The target was the gas vesicle protein GvpN from Priestia, with this sequence: MEKLQERLNNEFILYPELEDLADRAVDYLSARFPVHFTGPSGVGKTSLALYVASRMNRPLTFLQGNYEMRNEDLIGGMSGYTSNKTVDNFVRSVRKQEEKLTENRVDGRLVRAVKNGHTVVYDEFTRSKPETNNLFLSVVEEGILPLYGIKGEESHIPVHPDFSIIFTSNPEEYVGTYRTQDALQDRMITIDVDTVDERTEAYILKDRTEVSDREAAFIITFMKKIRSKCMENGEVGPGLRSSIMIGSIAQKAKIEINPDNERFQKLIFDIIEFTIHRNLGYKSKEQTRNYLVREMKKLWGGN

The minibinder started out as: SRYLFMIFLYYIRKFTQPEVPVEEAEKALKEFRREMKKHGLTPKAEEAVEELKEAIEAKKDEGFVDRDDLIDGFHAIFQAQ

Folding the sequences together gives this model.
Amino acid sequence: MEKLQERLNNEFILYPELEDLADRAVDYLSARFPVHFTGPSGVGKTSLALYVASRMNRPLTFLQGNYEMRNEDLIGGMSGYTSNKTVDNFVRSVRKQEEKLTENRVDGRLVRAVKNGHTVVYDEFTRSKPETNNLFLSVVEEGILPLYGIKGEESHIPVHPDFSIIFTSNPEEYVGTYRTQDALQDRMITIDVDTVDERTEAYILKDRTEVSDREAAFIITFMKKIRSKCMENGEVGPGLRSSIMIGSIAQKAKIEINPDNERFQKLIFDIIEFTIHRNLGYKSKEQTRNYLVREMKKLWGGN
Amino acid sequence: SRYLFMIFLYYIRKFTQPEVPVEEAEKALKEFRREMKKHGLTPKAEEAVEELKEAIEAKKDEGFVDRDDLIDGFHAIFQAQ
Repeated sequence: MEKLQERLNNEFILYPELEDLADRAVDYLSARFPVHFTGPSGVGKTSLALYVASRMNRPLTFLQGNYEMRNEDLIGGMSGYTSNKTVDNFVRSVRKQEEKLTENRVDGRLVRAVKNGHTVVYDEFTRSKPETNNLFLSVVEEGILPLYGIKGEESHIPVHPDFSIIFTSNPEEYVGTYRTQDALQDRMITIDVDTVDERTEAYILKDRTEVSDREAAFIITFMKKIRSKCMENGEVGPGLRSSIMIGSIAQKAKIEINPDNERFQKLIFDIIEFTIHRNLGYKSKEQTRNYLVREMKKLWGGN
Repeated sequence: SRYLFMIFLYYIRKFTQPEVPVEEAEKALKEFRREMKKHGLTPKAEEAVEELKEAIEAKKDEGFVDRDDLIDGFHAIFQAQ
């Protein structure tokens, strides 16, 4: 149990701020509004979407967005070959065309979800083609799912009242020239997963490492100061991953988390100096190191 | 519970390819069930385990199971807990 918990600490951590996001997402989905989690890769968007889906008390349909996803994968067909042969077979063989009018369709994953009121998690939906995403716009906007049928025949499935959909995306992967993606976003409530506060960062650090409350608060507050200083120069500072490295290595190597400890100072230099020396705008590495030590000591004295 | 959800995430993240070999899926399900059983499997969760096991066995001739179907199945087991 304890060893499995240790392995899980490098995974998604459901902390109080994420619980609040999940609670709000459940409320929005229950009111029949689609929800969209956006943020950089690795912040736990997919994990949050799956957690929210579990709270909807409906079966899950997971869809991984990708450029190769086709309408046939979502809608289905007859024994998996109906759409491939429709044009060529109808020109060359009338018998196959007659068999395709039967009621023996195999429903695709989206059809089953829409019929049975599943909660869909459409992970990284912006990676799929706009044509494929038009199906989802119809579901969200019109409450129907169009089925590809034989030419001249139209069939639509009404969306089940318990159907819900959660989208995820990475804002760096947006292709802002696609009208379908813009239309979908207009129909959904977007929640940004990327923003965390200092208390939440300290909670994650403490949960992911064995540092004390005081040690976690010190590391996180120091790293926030460094990020703020880099931002004054229009630069990006070190992220939460660097804080986790500092805490984890200090614990495993039994380095006292103390700005007067030379091993700890060297650990800080090793992990963040390269990244921030340029970003802080100091002329020499010695100036950068002196700044880092000075700021740590200020925070340490304040407890 | 949060702990059970993290166990669910741990197992689905092992599936890095869109198609998962049947043997790998069977092993993962057996291990996942064992972990869930430590916290008391509900009758509904046992039912979900059996349904996923049968779905995996139906794919033995093909040799592979769709990753997204496995995610759905594992999630159903966790959700039933």

Every structure I describe, and every effect on binding, came from computation rather than from an experiment.

The first mutant had tyrosine in place of His39, in the binder's second helix, and it was predicted to hold the target about as firmly as the starting design. The histidine had made no lasting contact, whereas the tyrosine formed a hydrogen bond with the target's Gln5. Elsewhere, though, the binder's Arg2 came away from target Leu14, and its Phe5 and Leu9 from target Phe12. Gain and losses may have cancelled out. The starting design remained the parent, meaning the best design so far, on which each new mutant was built.

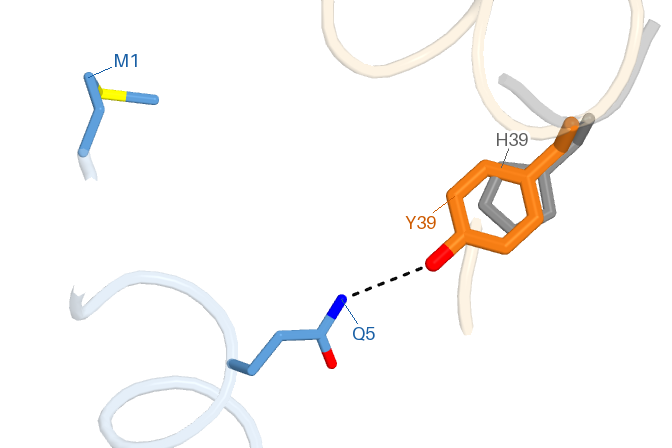
Tyrosine in place of binder His39, with the old side chain in gray, the new one in orange, and the target's Met1 and Gln5 in blue. These views use one predicted model apiece and draw its polar contacts as dashes; the text follows the consensus of the predictions, so the two can differ.

Next came phenylalanine in place of Ile7, in the binder's first helix. If I had to sum up that prediction briefly, it'd be far worse. Isoleucine had only grazed the target's Leu8. The ring settled against target Leu4, while the binder's Glu35 lost its own contact with that leucine. Perhaps the larger side chain crowded its neighbors, but that exchange alone hardly explained so large a drop.

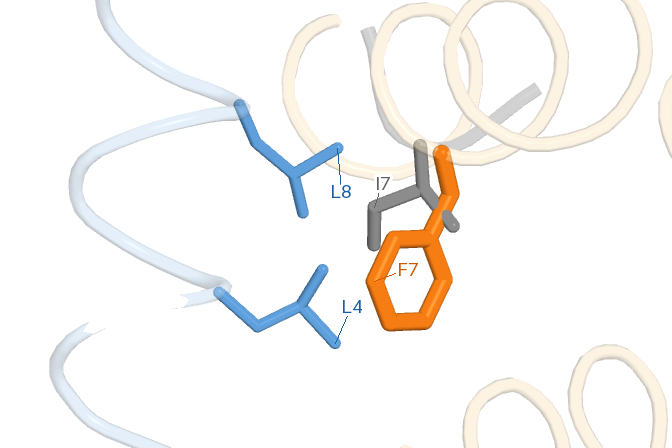
Phenylalanine in place of binder Ile7, shown with the target's Leu4 and Leu8.

For lysine in place of Leu9, in the same helix, the model expected binding to fall sharply. Leucine had rested against the target's Phe12 and Ser47. This mutant could not be placed on the target reliably, so I had no new contacts to interpret. A plausible reason is the cost of pulling a charged group out of water into a largely nonpolar spot.

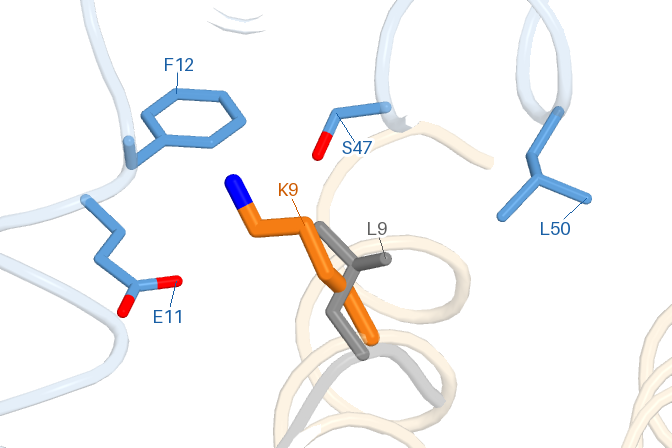
Lysine in place of binder Leu9, with target residues Glu11, Phe12, Ser47 and Leu50.

When leucine in place of the binder's Arg13 was modeled, the complex was strongly destabilized. Arginine, a turn further along the first helix, had formed a salt bridge with the target's Glu11 and a hydrogen bond with its Ser47. Leucine could supply neither and merely brushed those residues. The binder's Phe8 and His75 also lost contacts around target Leu50 and Ser54. I took this to mean that the site needed a long, polar side chain.

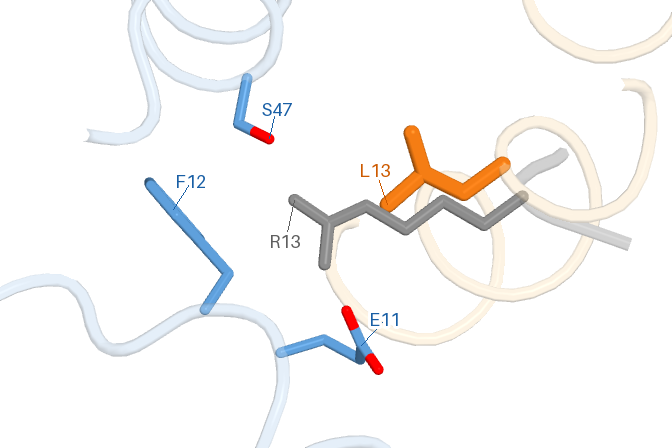
Leucine in place of binder Arg13, alongside the target's Glu11, Phe12 and Ser47.

With leucine in place of Ile71, in its fourth helix, the binder was predicted to hold the target much less firmly. Isoleucine had lain against the ring of target Phe62, and the mutant gave no trustworthy bound structure to compare. Because the two side chains match in size and are both greasy, I suspected that the position of the branch mattered.

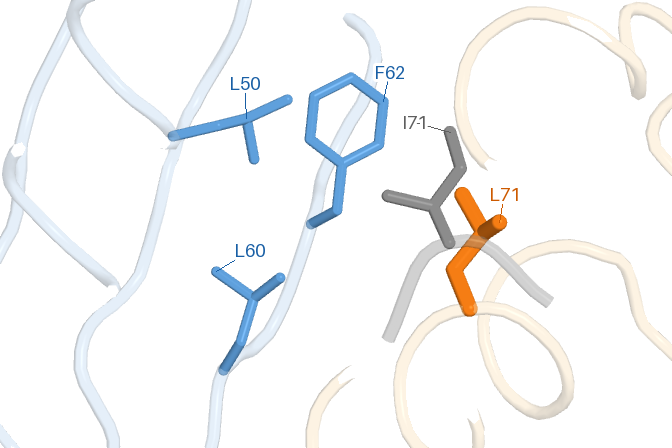
Leucine in place of binder Ile71, with the target's Leu50, Leu60 and Phe62.

Then came tryptophan in place of Met6, back in the binder's first helix. In a word, the prediction was worse. Methionine had touched the target's Leu8, and tryptophan kept that contact while reaching its Glu11, Phe12 and Tyr15. The surroundings shifted too: binder Arg2 traded target Leu14 for Tyr51, and binder Tyr3 met target Phe12 as the binder's Phe5 and Leu9 left it. The bulky ring may have disturbed better packing than it added.

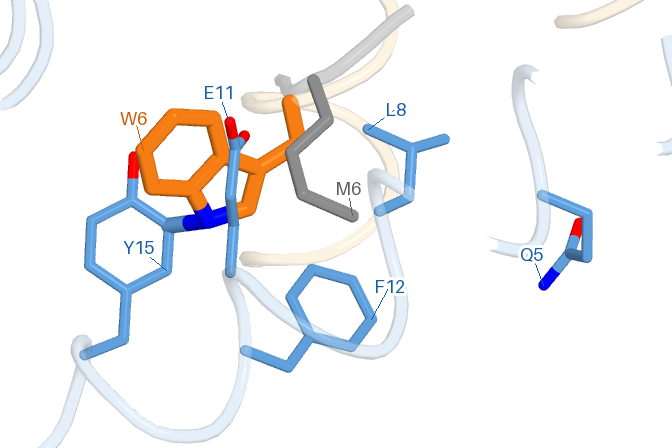
Tryptophan in place of binder Met6, among target residues Gln5, Leu8, Glu11, Phe12 and Tyr15.

For threonine in place of Asp72, in the binder's fourth helix, the model expected binding to rise. Aspartate had touched target Thr61, hydrogen bonded to the backbone of target Phe62, and formed a salt bridge with target Arg109. Threonine kept only the backbone bond. However, the binder's Asp66 now paired with Arg109, and its Asp68 settled against target Leu63 and Gln64, although its Gln79 lost a bond to the backbone of target Ser54. Removing a charge from this very acidic stretch may have let the remaining aspartates sit better. This mutant became the parent.

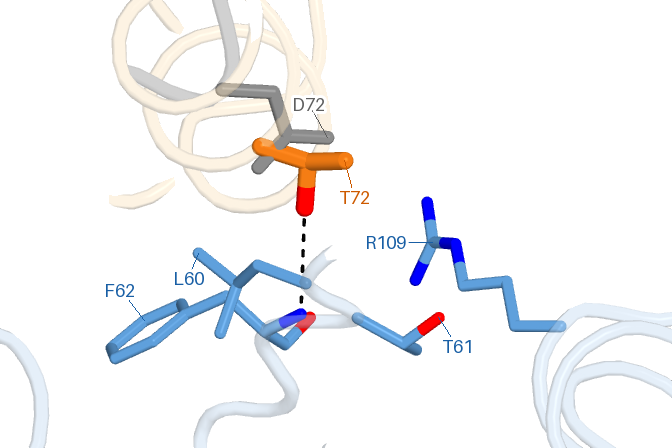
Threonine in place of binder Asp72, with the target's Leu60, Thr61, Phe62 and Arg109.

When tryptophan in place of Ile71 was modeled on that new parent, the complex was greatly destabilized. Tryptophan preserved isoleucine's contact with target Phe62 and extended to the target's Thr46 and Leu50, but the binder's Asp68 lost its packing against target Leu63 and Gln64. My reading was that the large ring wedged the neighboring surfaces apart, so that touching more of the target did not amount to a better fit.

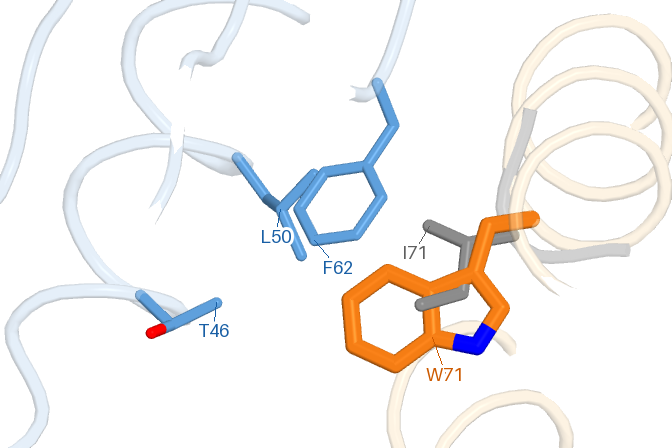
Tryptophan in place of binder Ile71, shown with target residues Thr46, Leu50 and Phe62.

With methionine in place of Glu35, in its second helix, the binder was expected to hold the target about as firmly as before. Both side chains leaned on the target's Leu4. That suggested the contact relied on the carbon stretch they share, with little role for the charge at glutamate's tip. The parent kept its glutamate.

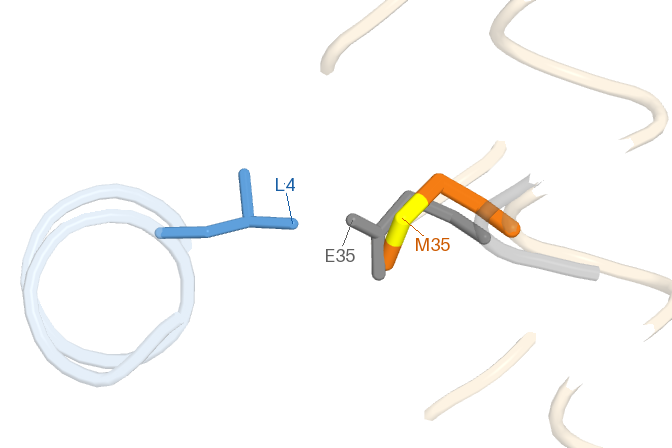
Methionine in place of binder Glu35, beside the target's Leu4.

For glutamate in place of Phe78, near the end of the binder's fourth helix, my one-word summary of the prediction would be worse. The ring had rested on target Ser54, whereas glutamate found no stable partner, and the binder's Asp68 also stopped packing against target Gln64. Presumably the charged side chain preferred water and left uncovered the surface that phenylalanine had shielded.

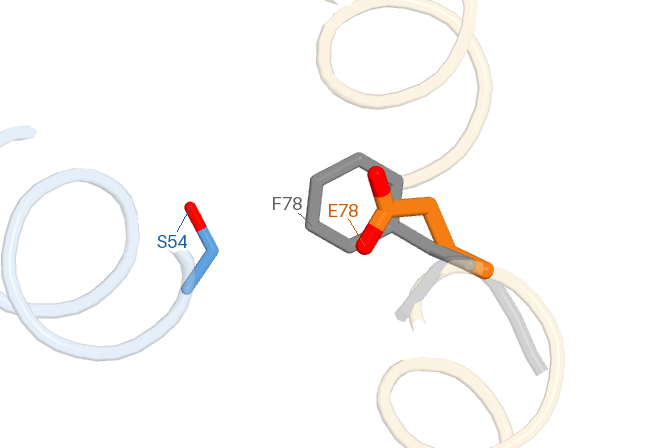
Glutamate in place of binder Phe78, shown with the target's Ser54.

For leucine in place of the binder's Ile7, the model expected binding to hold roughly steady. Leucine turned a glancing touch on target Leu8 into proper packing, yet brought no clear benefit and was not carried forward. Set beside the phenylalanine mutant, this suggested that the position tolerated a change of shape more readily than added bulk.

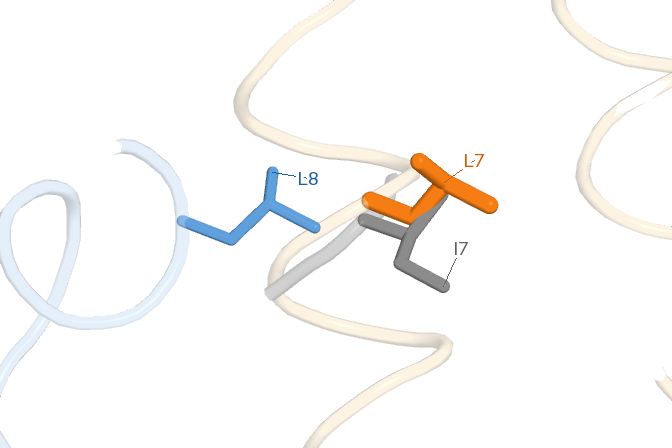
Leucine in place of binder Ile7, next to the target's Leu8.

When methionine in place of the binder's Ile71 was modeled, the complex was heavily destabilized. Methionine still met target Phe62, but binder Asp68 again lost its packing against target Leu63 and Gln64. Leucine, tryptophan and methionine had now all fared badly here, so neither excess size nor a lack of greasiness could account for every case. All lack isoleucine's branch next to the backbone, which may have set how this helix sat on the target.

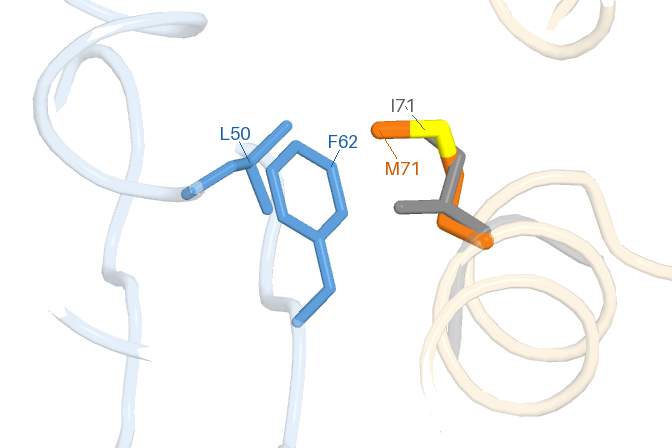
Methionine in place of binder Ile71, with the target's Leu50 and Phe62.

With tryptophan in place of Phe78, the binder was predicted to grip the target far less firmly. Old and new rings both lay against target Ser54, so the contacts did not explain the loss. Taken with the glutamate mutant, the result hinted that this position suited both the size and the nonpolar character of phenylalanine.

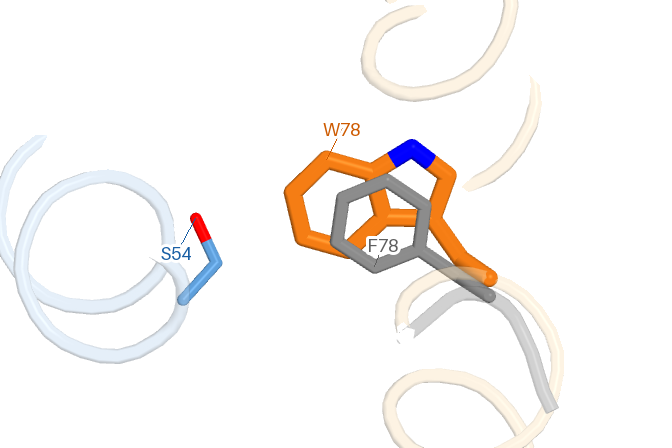
Tryptophan in place of binder Phe78, beside the target's Ser54.

Next came phenylalanine in place of His75, also in the binder's fourth helix. If I had to put that prediction in a word, it'd be better. In the parent, histidine had sat against the target's Ser54 and Leu60. Phenylalanine kept those contacts and reached target Ala53 as well. A slightly larger, wholly nonpolar ring probably made a better match for the alanine and leucine side chains. This mutant, still carrying Thr72, became the parent.

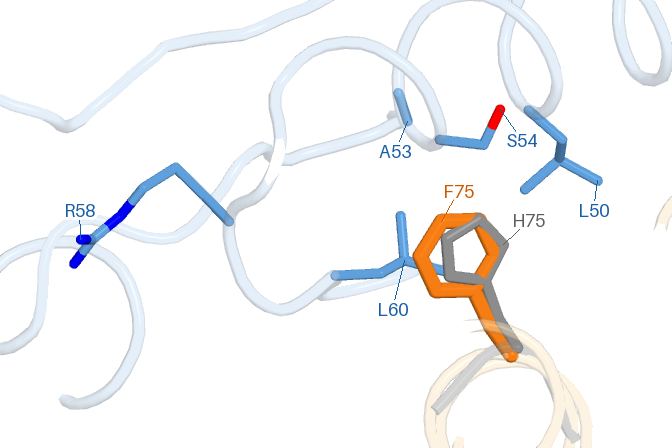
Phenylalanine in place of binder His75, among target residues Leu50, Ala53, Ser54, Arg58 and Leu60.

For methionine in place of Glu35, now made on this parent, the model expected binding to stay about level. Methionine lay against the target's Leu4 just as glutamate had, again suggesting that either side chain could do the job. The substitution was not kept.

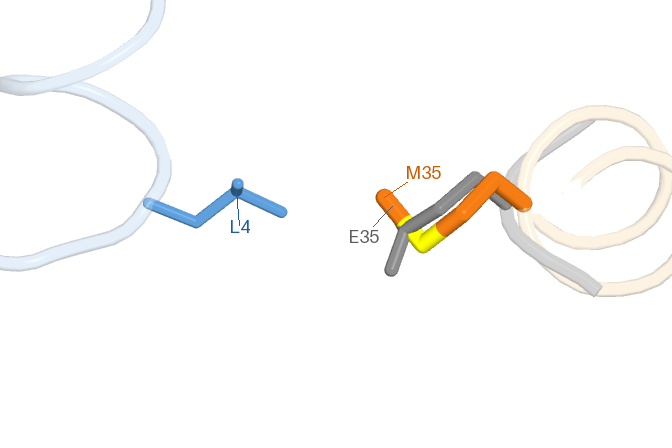
Methionine in place of binder Glu35, shown with target residue Leu4.

The best design overall therefore carried threonine in place of Asp72 and phenylalanine in place of His75. It was predicted to bind far better than the starting design, and its interface was modeled with confidence. Its sequence was: SRYLFMIFLYYIRKFTQPEVPVEEAEKALKEFRREMKKHGLTPKAEEAVEELKEAIEAKKDEGFVDRDDLITGFFAIFQAQ

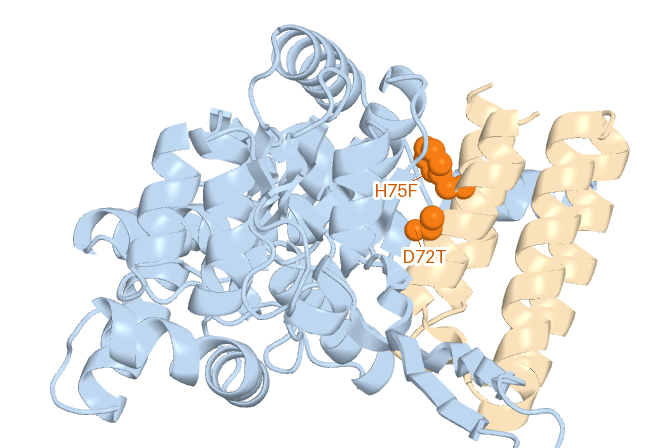
The whole final complex, with the target in pale blue, the binder in pale orange, and the substituted binder side chains, Thr72 and Phe75, as orange spheres.

So what did this target want from a binder? The predictions favored an interface carried mainly by the binder's first and fourth helices. On the first, Tyr3, Phe5, Met6, Phe8, Leu9 and Tyr10 covered a largely nonpolar target surface around Leu8, Phe12 and Leu50. Long, positively charged side chains flanked them, with binder Arg2 pairing with target Glu19, and binder Arg13 hydrogen bonding to target Ser47 and the backbone of target Glu11.

On the binder's fourth helix, the predictions favored isoleucine at 71 against target Phe62, a small, neutral threonine at 72 bonding to that residue's backbone, and phenylalanine at both 75 and 78 around target Ser54. Nearby, the binder's Asp66 and Asp69 answered the charge of target Arg109, while its Asp68 lay along target Phe62 to Gln64.

Binder positions 35 and 39 accepted the substitutions tried without clear gain, as did position 7 with leucine. The predictions argued against lysine at 9, leucine at 13, glutamate at 78, added aromatic bulk at 6, 7 or 78, and every replacement tried for Ile71, even one as similar as leucine.